# Mutating a nanobody against glycine cleavage system H protein

The starting design is a 115-residue nanobody that sits against the glycine cleavage system H protein mainly through CDR1 and CDR2. Every structure and outcome described here comes from computation, with no experiment behind it.

Target: MALIKYTEDHEYISVEDGVGTIGITDYAQGKLGDVTFVELPKIGEKVKQGQPIAVVESVKAASDIYSPVSGEVVEINEILNDKPELINQEPEAGAWIYKLTLSDVAELDKLMDQDAYLAYASAEG

Starting nanobody: QVQLVESGGALVQPGGSLRLSCAASGFTISFHSMRWYRQAPGKEREWVAGMTAIYGSTSYEDSVKGRFTISRDDARNTVYLQMNSLKPEDTAVYYCNVKRVEEYWGQGTQVTVSS

Folding the sequences together gives this model.
Amino acid sequence: MALIKYTEDHEYISVEDGVGTIGITDYAQGKLGDVTFVELPKIGEKVKQGQPIAVVESVKAASDIYSPVSGEVVEINEILNDKPELINQEPEAGAWIYKLTLSDVAELDKLMDQDAYLAYASAEG
Amino acid sequence: QVQLVESGGALVQPGGSLRLSCAASGFTISFHSMRWYRQAPGKEREWVAGMTAIYGSTSYEDSVKGRFTISRDDARNTVYLQMNSLKPEDTAVYYCNVKRVEEYWGQGTQVTVSS
């Protein structure tokens, strides 16, 4: 079963077998508006928790995506090169952005579970 | 043309505080993620802090969490880095950065933490 965690920066990570699948939440895509471009990371790229690793650009903004955990990128969702609007349609499903191998599993303990995240996002408006 | 101009770097004693400014022109900072990097002598440039577009979520490199705070003033089109509890390890040139289609850097401002 996958463990799902969230950040205050509106990223999610779904962890299974030491591999995390990362994207942005439905709340985040709604705030950004119509997505027109996604700058994907490169396979093999190493990142520390909280560092910028990808960019989502919409009609009104271009925003960094921060990594929820430290790790190494092993897969990218190349569908987003052709269909960036999938971020708006299926942000927490088909529009995952990248996958990484976790280098420090303990970092997950600092992240929110779904109930905590929904309360947090609801309080932001 | 996009320009980023950092200021506020100085010599301070350990435990001291500084506030860096990055005045931006040629774009509206609230629609772009703004970042601070630093480069110590003989080391690679490293990311320090960032603020996302629109909703303004902030993120920090581990060694500065709780000591540094990134903020922005949309009316002045300026990004700040408040640095508290400074350590000798924080000695570096600090750079403001924005990435759109292209990546833009300021000239940097020197921070030196020494007794």

Numbering runs sequentially along each chain and follows no antibody scheme. Nanobody F31 and S33 pair backbone to backbone with the target's strand at A62, while CDR2 spreads over target D9, H10, K31, A61, S63 and Y66. Framework W47 rests on target G50, Q51 and P52. Salt bridges join nanobody R35 to target D64 and nanobody K99 to target E39.

Each variant is built on the best design so far, the incumbent, and compared with it. Mutations always refer to the nanobody.

## S33R/I54V

Besides pairing with target A62, S33 lies against S63 and D64 and hydrogen-bonds to the D64 backbone. I54 leans on target A61. With both replaced, predicted affinity is much lower, and no reliable pose emerges. Arginine is probably too long for a site so near the target's main chain, though the shorter valine may contribute.

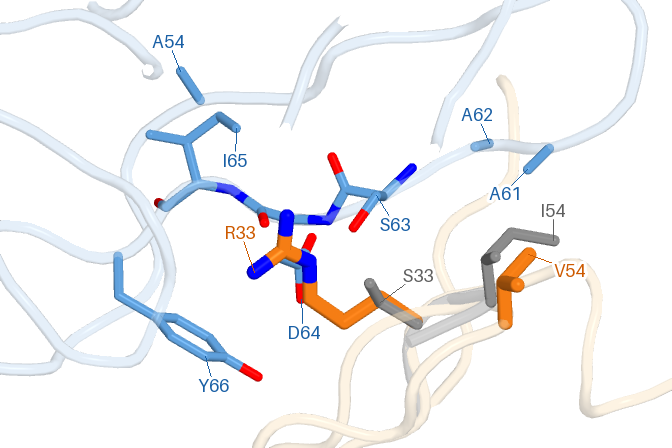
S33R/I54V overlaid on the incumbent's pose near target A61 to Y66, with old side chains gray, new ones orange and target residues blue. Here and below, any dashes link polar atoms that lie close in one sampled model; the discussion ignores those that don't recur across predictions.

## S33W/S59D

The same serine becomes tryptophan, and S59, which hydrogen-bonds to the backbone of target G50 and touches Y66, becomes aspartate. Computed binding goes down sharply. The model cannot place this variant with confidence; either the bulky indole or the new charge could be responsible.

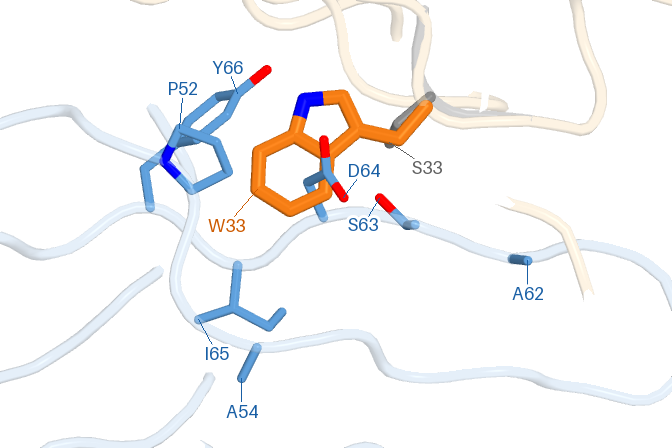
S33W/S59D overlaid on the incumbent's pose, showing position 33 near target P52 and A62 to Y66.

## S33Y

Here the serine against target A62, S63 and D64 changes alone. The variant ranks far lower, again without a dependable pose. Position 33 is thus enough to undo the interface, and all three large replacements fit the idea that the closely paired backbones leave little room.

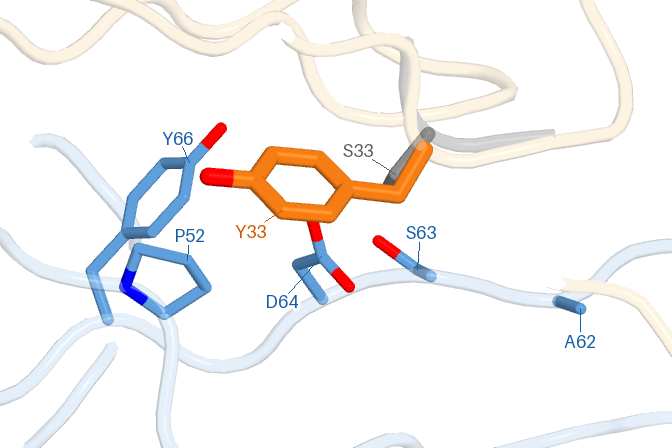
S33Y overlaid on the incumbent's pose among target P52, A62, S63, D64 and Y66.

## A53M/S57L

A53 touches target S63, and S57 touches target D9. Making both larger and more hydrophobic is strongly disfavored by the calculation, which settles on no clear binding mode. Crowding at these polar target residues is plausible, but the two mutations cannot be separated.

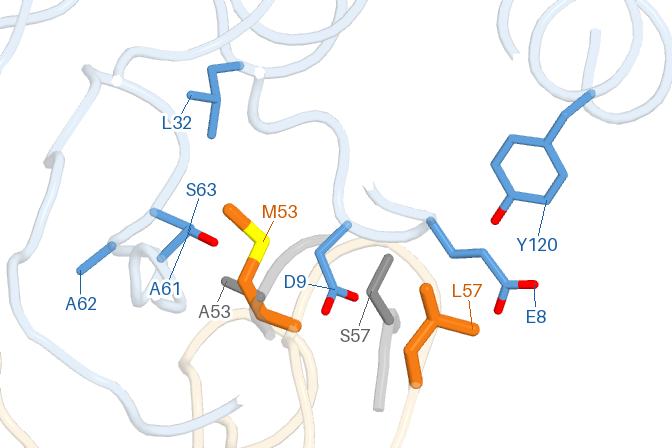
A53M/S57L with target E8, D9, L32 and A61 to S63.

## A53I

Isoleucine alone replaces the methyl group resting on target S63. Predicted affinity is lower. I53 finds no lasting contact, and extra packing between nanobody K99 and target E39 does not compensate. The spot seems to fit alanine better than a larger hydrophobe.

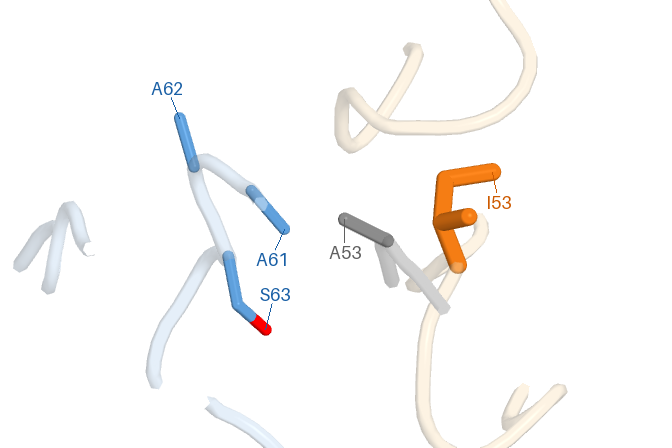
A53I beside target A61, A62 and S63.

## S57D

The serine next to target D9 becomes an aspartate. This is expected to hurt a great deal. The nanobody shifts, and D57 forms a salt bridge with target K110, outside the original site. Repulsion from D9, and perhaps neighboring E8, is the likely cause.

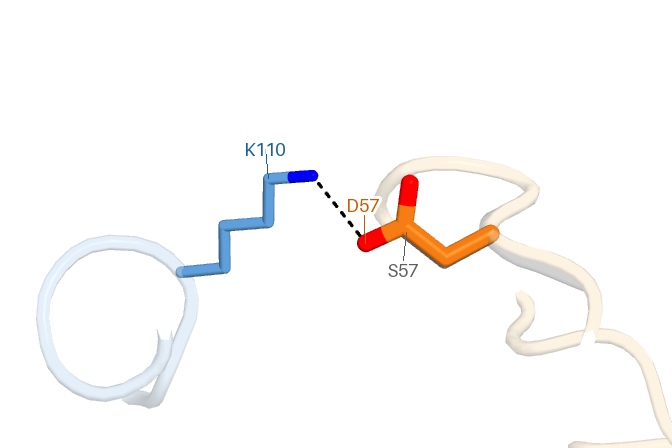
S57D beside target K110, with the incumbent superposed on the variant's pose.

## E102V

E102, in CDR3, has no persistent contact with the target. With valine there, the design ranks lower. V102 makes no steady contact either, so the contacts do not explain the loss.

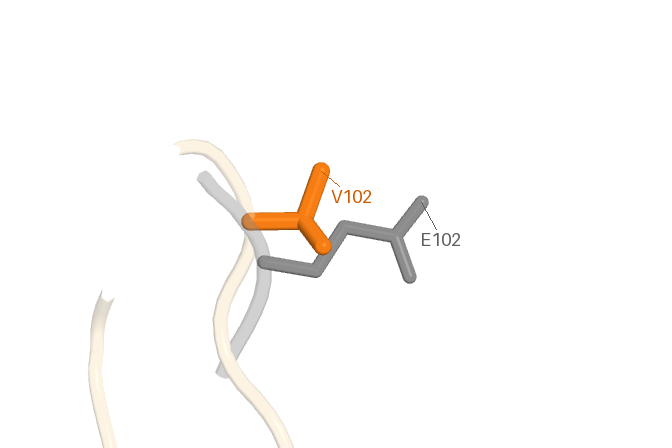
E102V, with no target residue close enough to be drawn.

## S59V

Valine removes the hydroxyl from S59, the residue that bonds to the backbone of target G50 and lies against Y66. Computed binding falls steeply and the pose becomes uncertain. A branched, nonpolar side chain cannot hydrogen-bond and may not fit. Together with the earlier aspartate variant, this suggests a need for a small, neutral polar group.

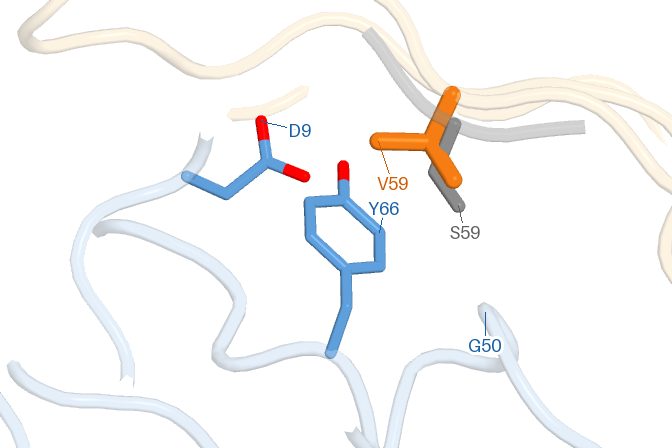
S59V with target D9, G50 and Y66.

## T52L

T52 touches only Y66 on the target. Leucine in its place is favored by the calculation, and this variant becomes the incumbent. L52 keeps Y66 and also reaches target D9 and D64, although nanobody S57 gives up its packing against D9. The longer side chain probably fills space that threonine leaves open, covering the aromatic ring and the aspartates' carbon atoms.

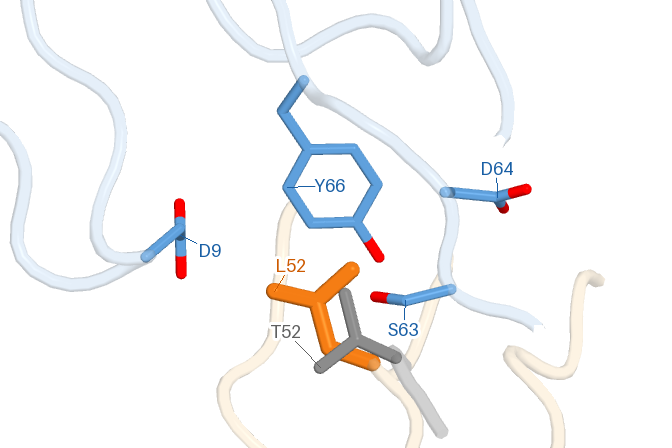
T52L among target D9, S63, D64 and Y66.

## Y55K

The Y55 ring lies against target H10 and the helical residue K31. Swapping it for lysine makes predicted affinity much lower. K55 trades both contacts for a salt bridge with target E124. An exposed ion pair is apparently poor compensation for aromatic packing, and the positive charge may sit badly near K31.

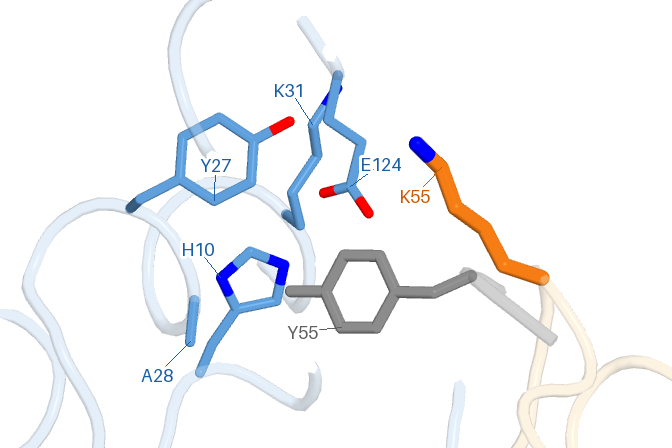
Y55K with target H10, Y27, A28, K31 and E124.

## F31I/V101K

In the incumbent, F31 rests on target A61 and pairs with the A62 backbone, while V101 only grazes target E57. Computed binding goes up, and both mutations are carried forward. I31 preserves the phenylalanine's contacts. K101 lays its chain against target F37 and forms a backbone hydrogen bond with E57. The new contacts belong to the lysine, but neither mutation is tested alone, so the credit stays with the pair.

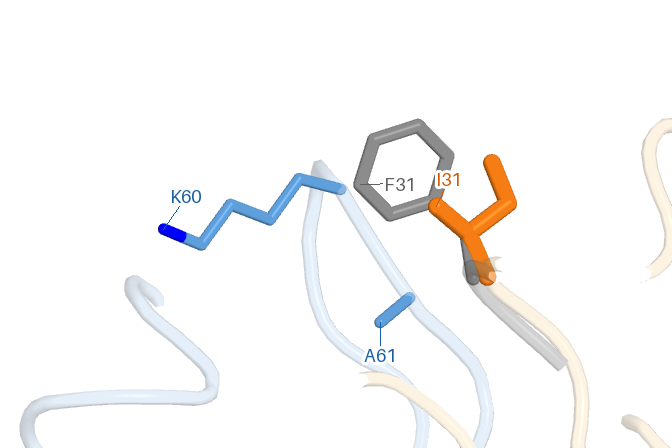
F31I/V101K, showing position 31 beside target K60 and A61.

## G50Y/Y55R

Nanobody G50 hydrogen-bonds through its backbone to target Y66, and Y55 still covers target H10 and K31. The double mutant ranks far lower and has no trustworthy pose. Arginine may repeat the trouble with lysine at 55, and a ring at 50 could collide with Y66.

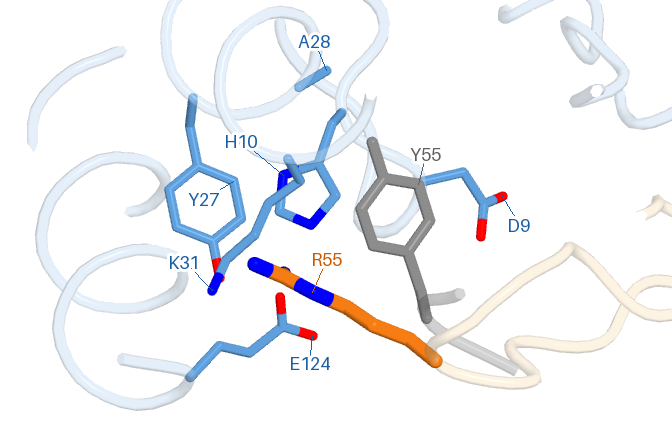
G50Y/Y55R overlaid on the incumbent's pose, showing position 55 near target H10, Y27, K31 and E124.

## Y55L/K101L

Leucines replace Y55, against target H10 and K31, and K101, against target F37 and E57. The combination is expected to hurt. L55 holds H10 but loses K31, and L101 merely brushes E57. Both sites lose contact, so either may account for the decline.

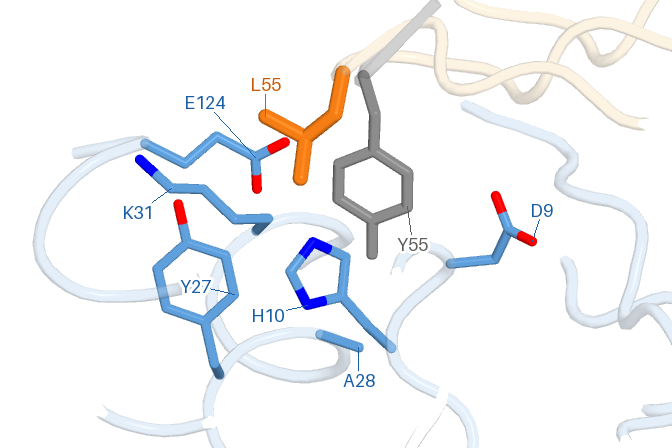
Y55L/K101L, showing position 55 near target H10, Y27, A28 and K31.

## S57T

By this stage S57 hydrogen-bonds to target D9. With threonine, predicted affinity is higher, giving a new incumbent. T57 makes the same bond, so the contacts offer no direct explanation. Its branching may steady the hydroxyl, a group that the leucine and aspartate tried here both lack.

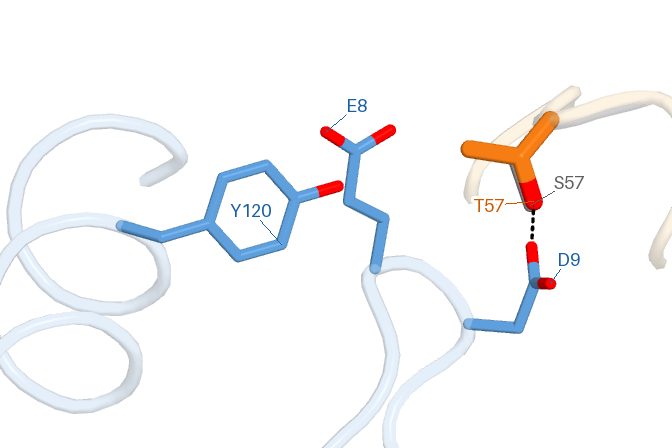
S57T near target E8, D9 and Y120.

## I54T

I54 now packs against target L32 as well as A61. Threonine here is heavily disfavored by the calculation, leaving the pose unresolved. A shorter, polar side chain presumably covers this hydrophobic patch poorly. The earlier valine is shorter too, although S33R obscures its effect.

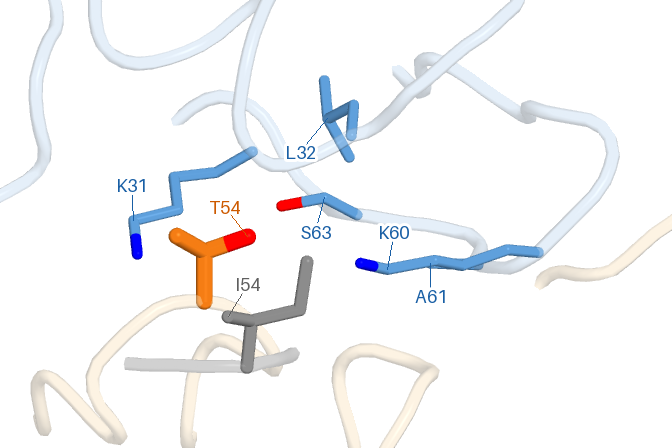
I54T overlaid on the incumbent's pose near target K31, L32, K60, A61 and S63.

## G50F

This time the nanobody glycine whose backbone bonds to target Y66 changes alone. Computed binding goes down markedly, with no convincing placement of the nanobody. As with tyrosine, the ring probably intrudes on space that Y66 needs to reach the main chain.

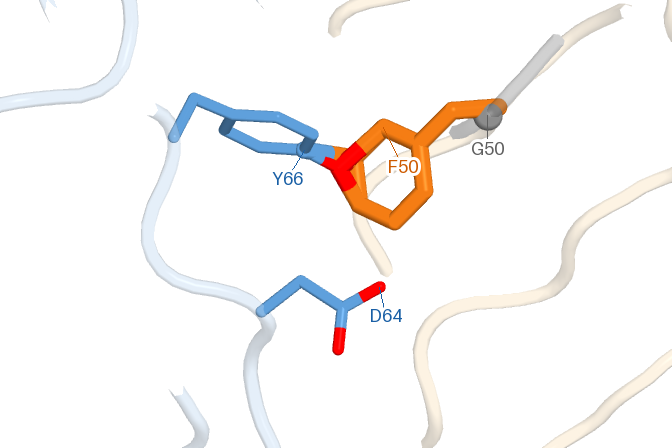
G50F beside target D64 and Y66.

## R35Y/K99N

R35 forms the salt bridge with target D64 and touches P52; K99 now lies against target E39 and V55. Replacing both gives a much lower predicted affinity and no well-defined complex. Losing two positive charges that face acidic residues is a likely reason, though their separate shares are unknown.

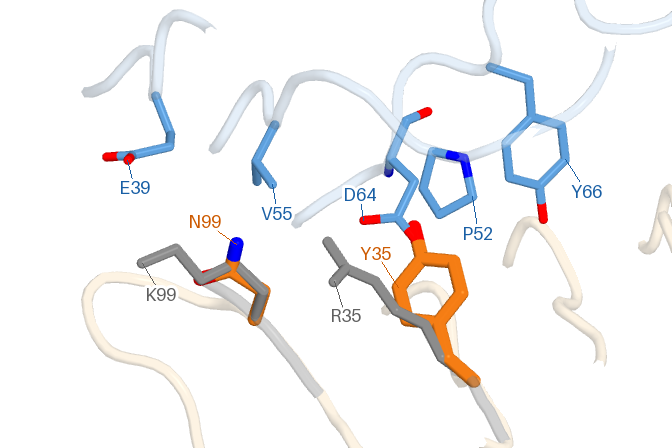
R35Y/K99N overlaid on the incumbent's pose with target E39, P52, V55, D64 and Y66.

## L52T

L52, spanning target D9, D64 and Y66, reverts to threonine. The variant ranks far lower, and T52 retains only Y66. Nearby, nanobody G50 loses its bond to Y66, A53 leaves target S63, and I54 slips from target L32 to K31, while Y55 picks up target A28. The leucine therefore seems to help seat the whole of CDR2.

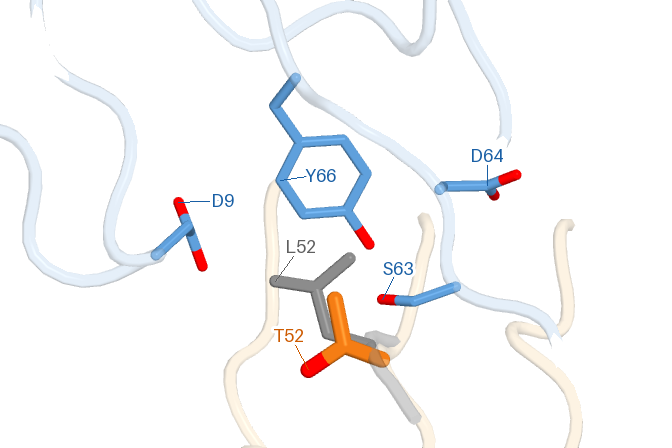
L52T among target D9, S63, D64 and Y66.

## The final design: F31I/T52L/S57T/V101K

The best design is the incumbent established by S57T. It ranks far higher than the start, and its modelled interface is a confident one.

Final nanobody: QVQLVESGGALVQPGGSLRLSCAASGFTISIHSMRWYRQAPGKEREWVAGMLAIYGTTSYEDSVKGRFTISRDDARNTVYLQMNSLKPEDTAVYYCNVKRKEEYWGQGTQVTVSS

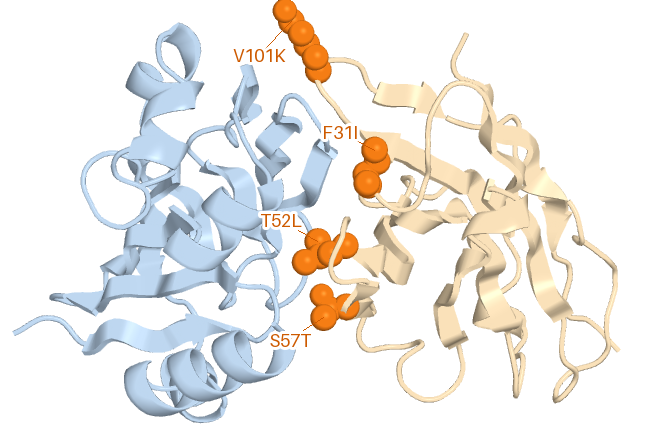
The final complex, with the target pale blue, the nanobody pale orange and the side chains that differ from the start as orange spheres.

## What this target wants from a binder

The predictions favor a close fit along the target's A61 to Y66 stretch, held by backbone hydrogen bonds from nanobody positions 31, 33, 50 and 51, with W47 on the adjoining loop. Small residues suit this core: serine at 33, glycine at 50, alanine at 53 and serine at 59.

Around it, they favor leucine at nanobody position 52 over target D9, D64 and Y66, isoleucine at 54 on L32 and A61, and tyrosine at 55 against H10 and K31. Threonine at 57 offers D9 a neutral hydroxyl. R35 and K99, tested only together, supply positive charge opposite target D64 and E39. I31 and K101 are favored as a pair, and E102 is preferred to valine despite having no steady contact.

The calculations argue against bulk at nanobody positions 33, 50 and 53, a negative charge at 57, loss of the hydroxyl at 59, a short polar residue at 52 or 54, and trading the ring at 55 for a positive charge. A new salt bridge is no guarantee of better predicted binding when it costs the existing fit.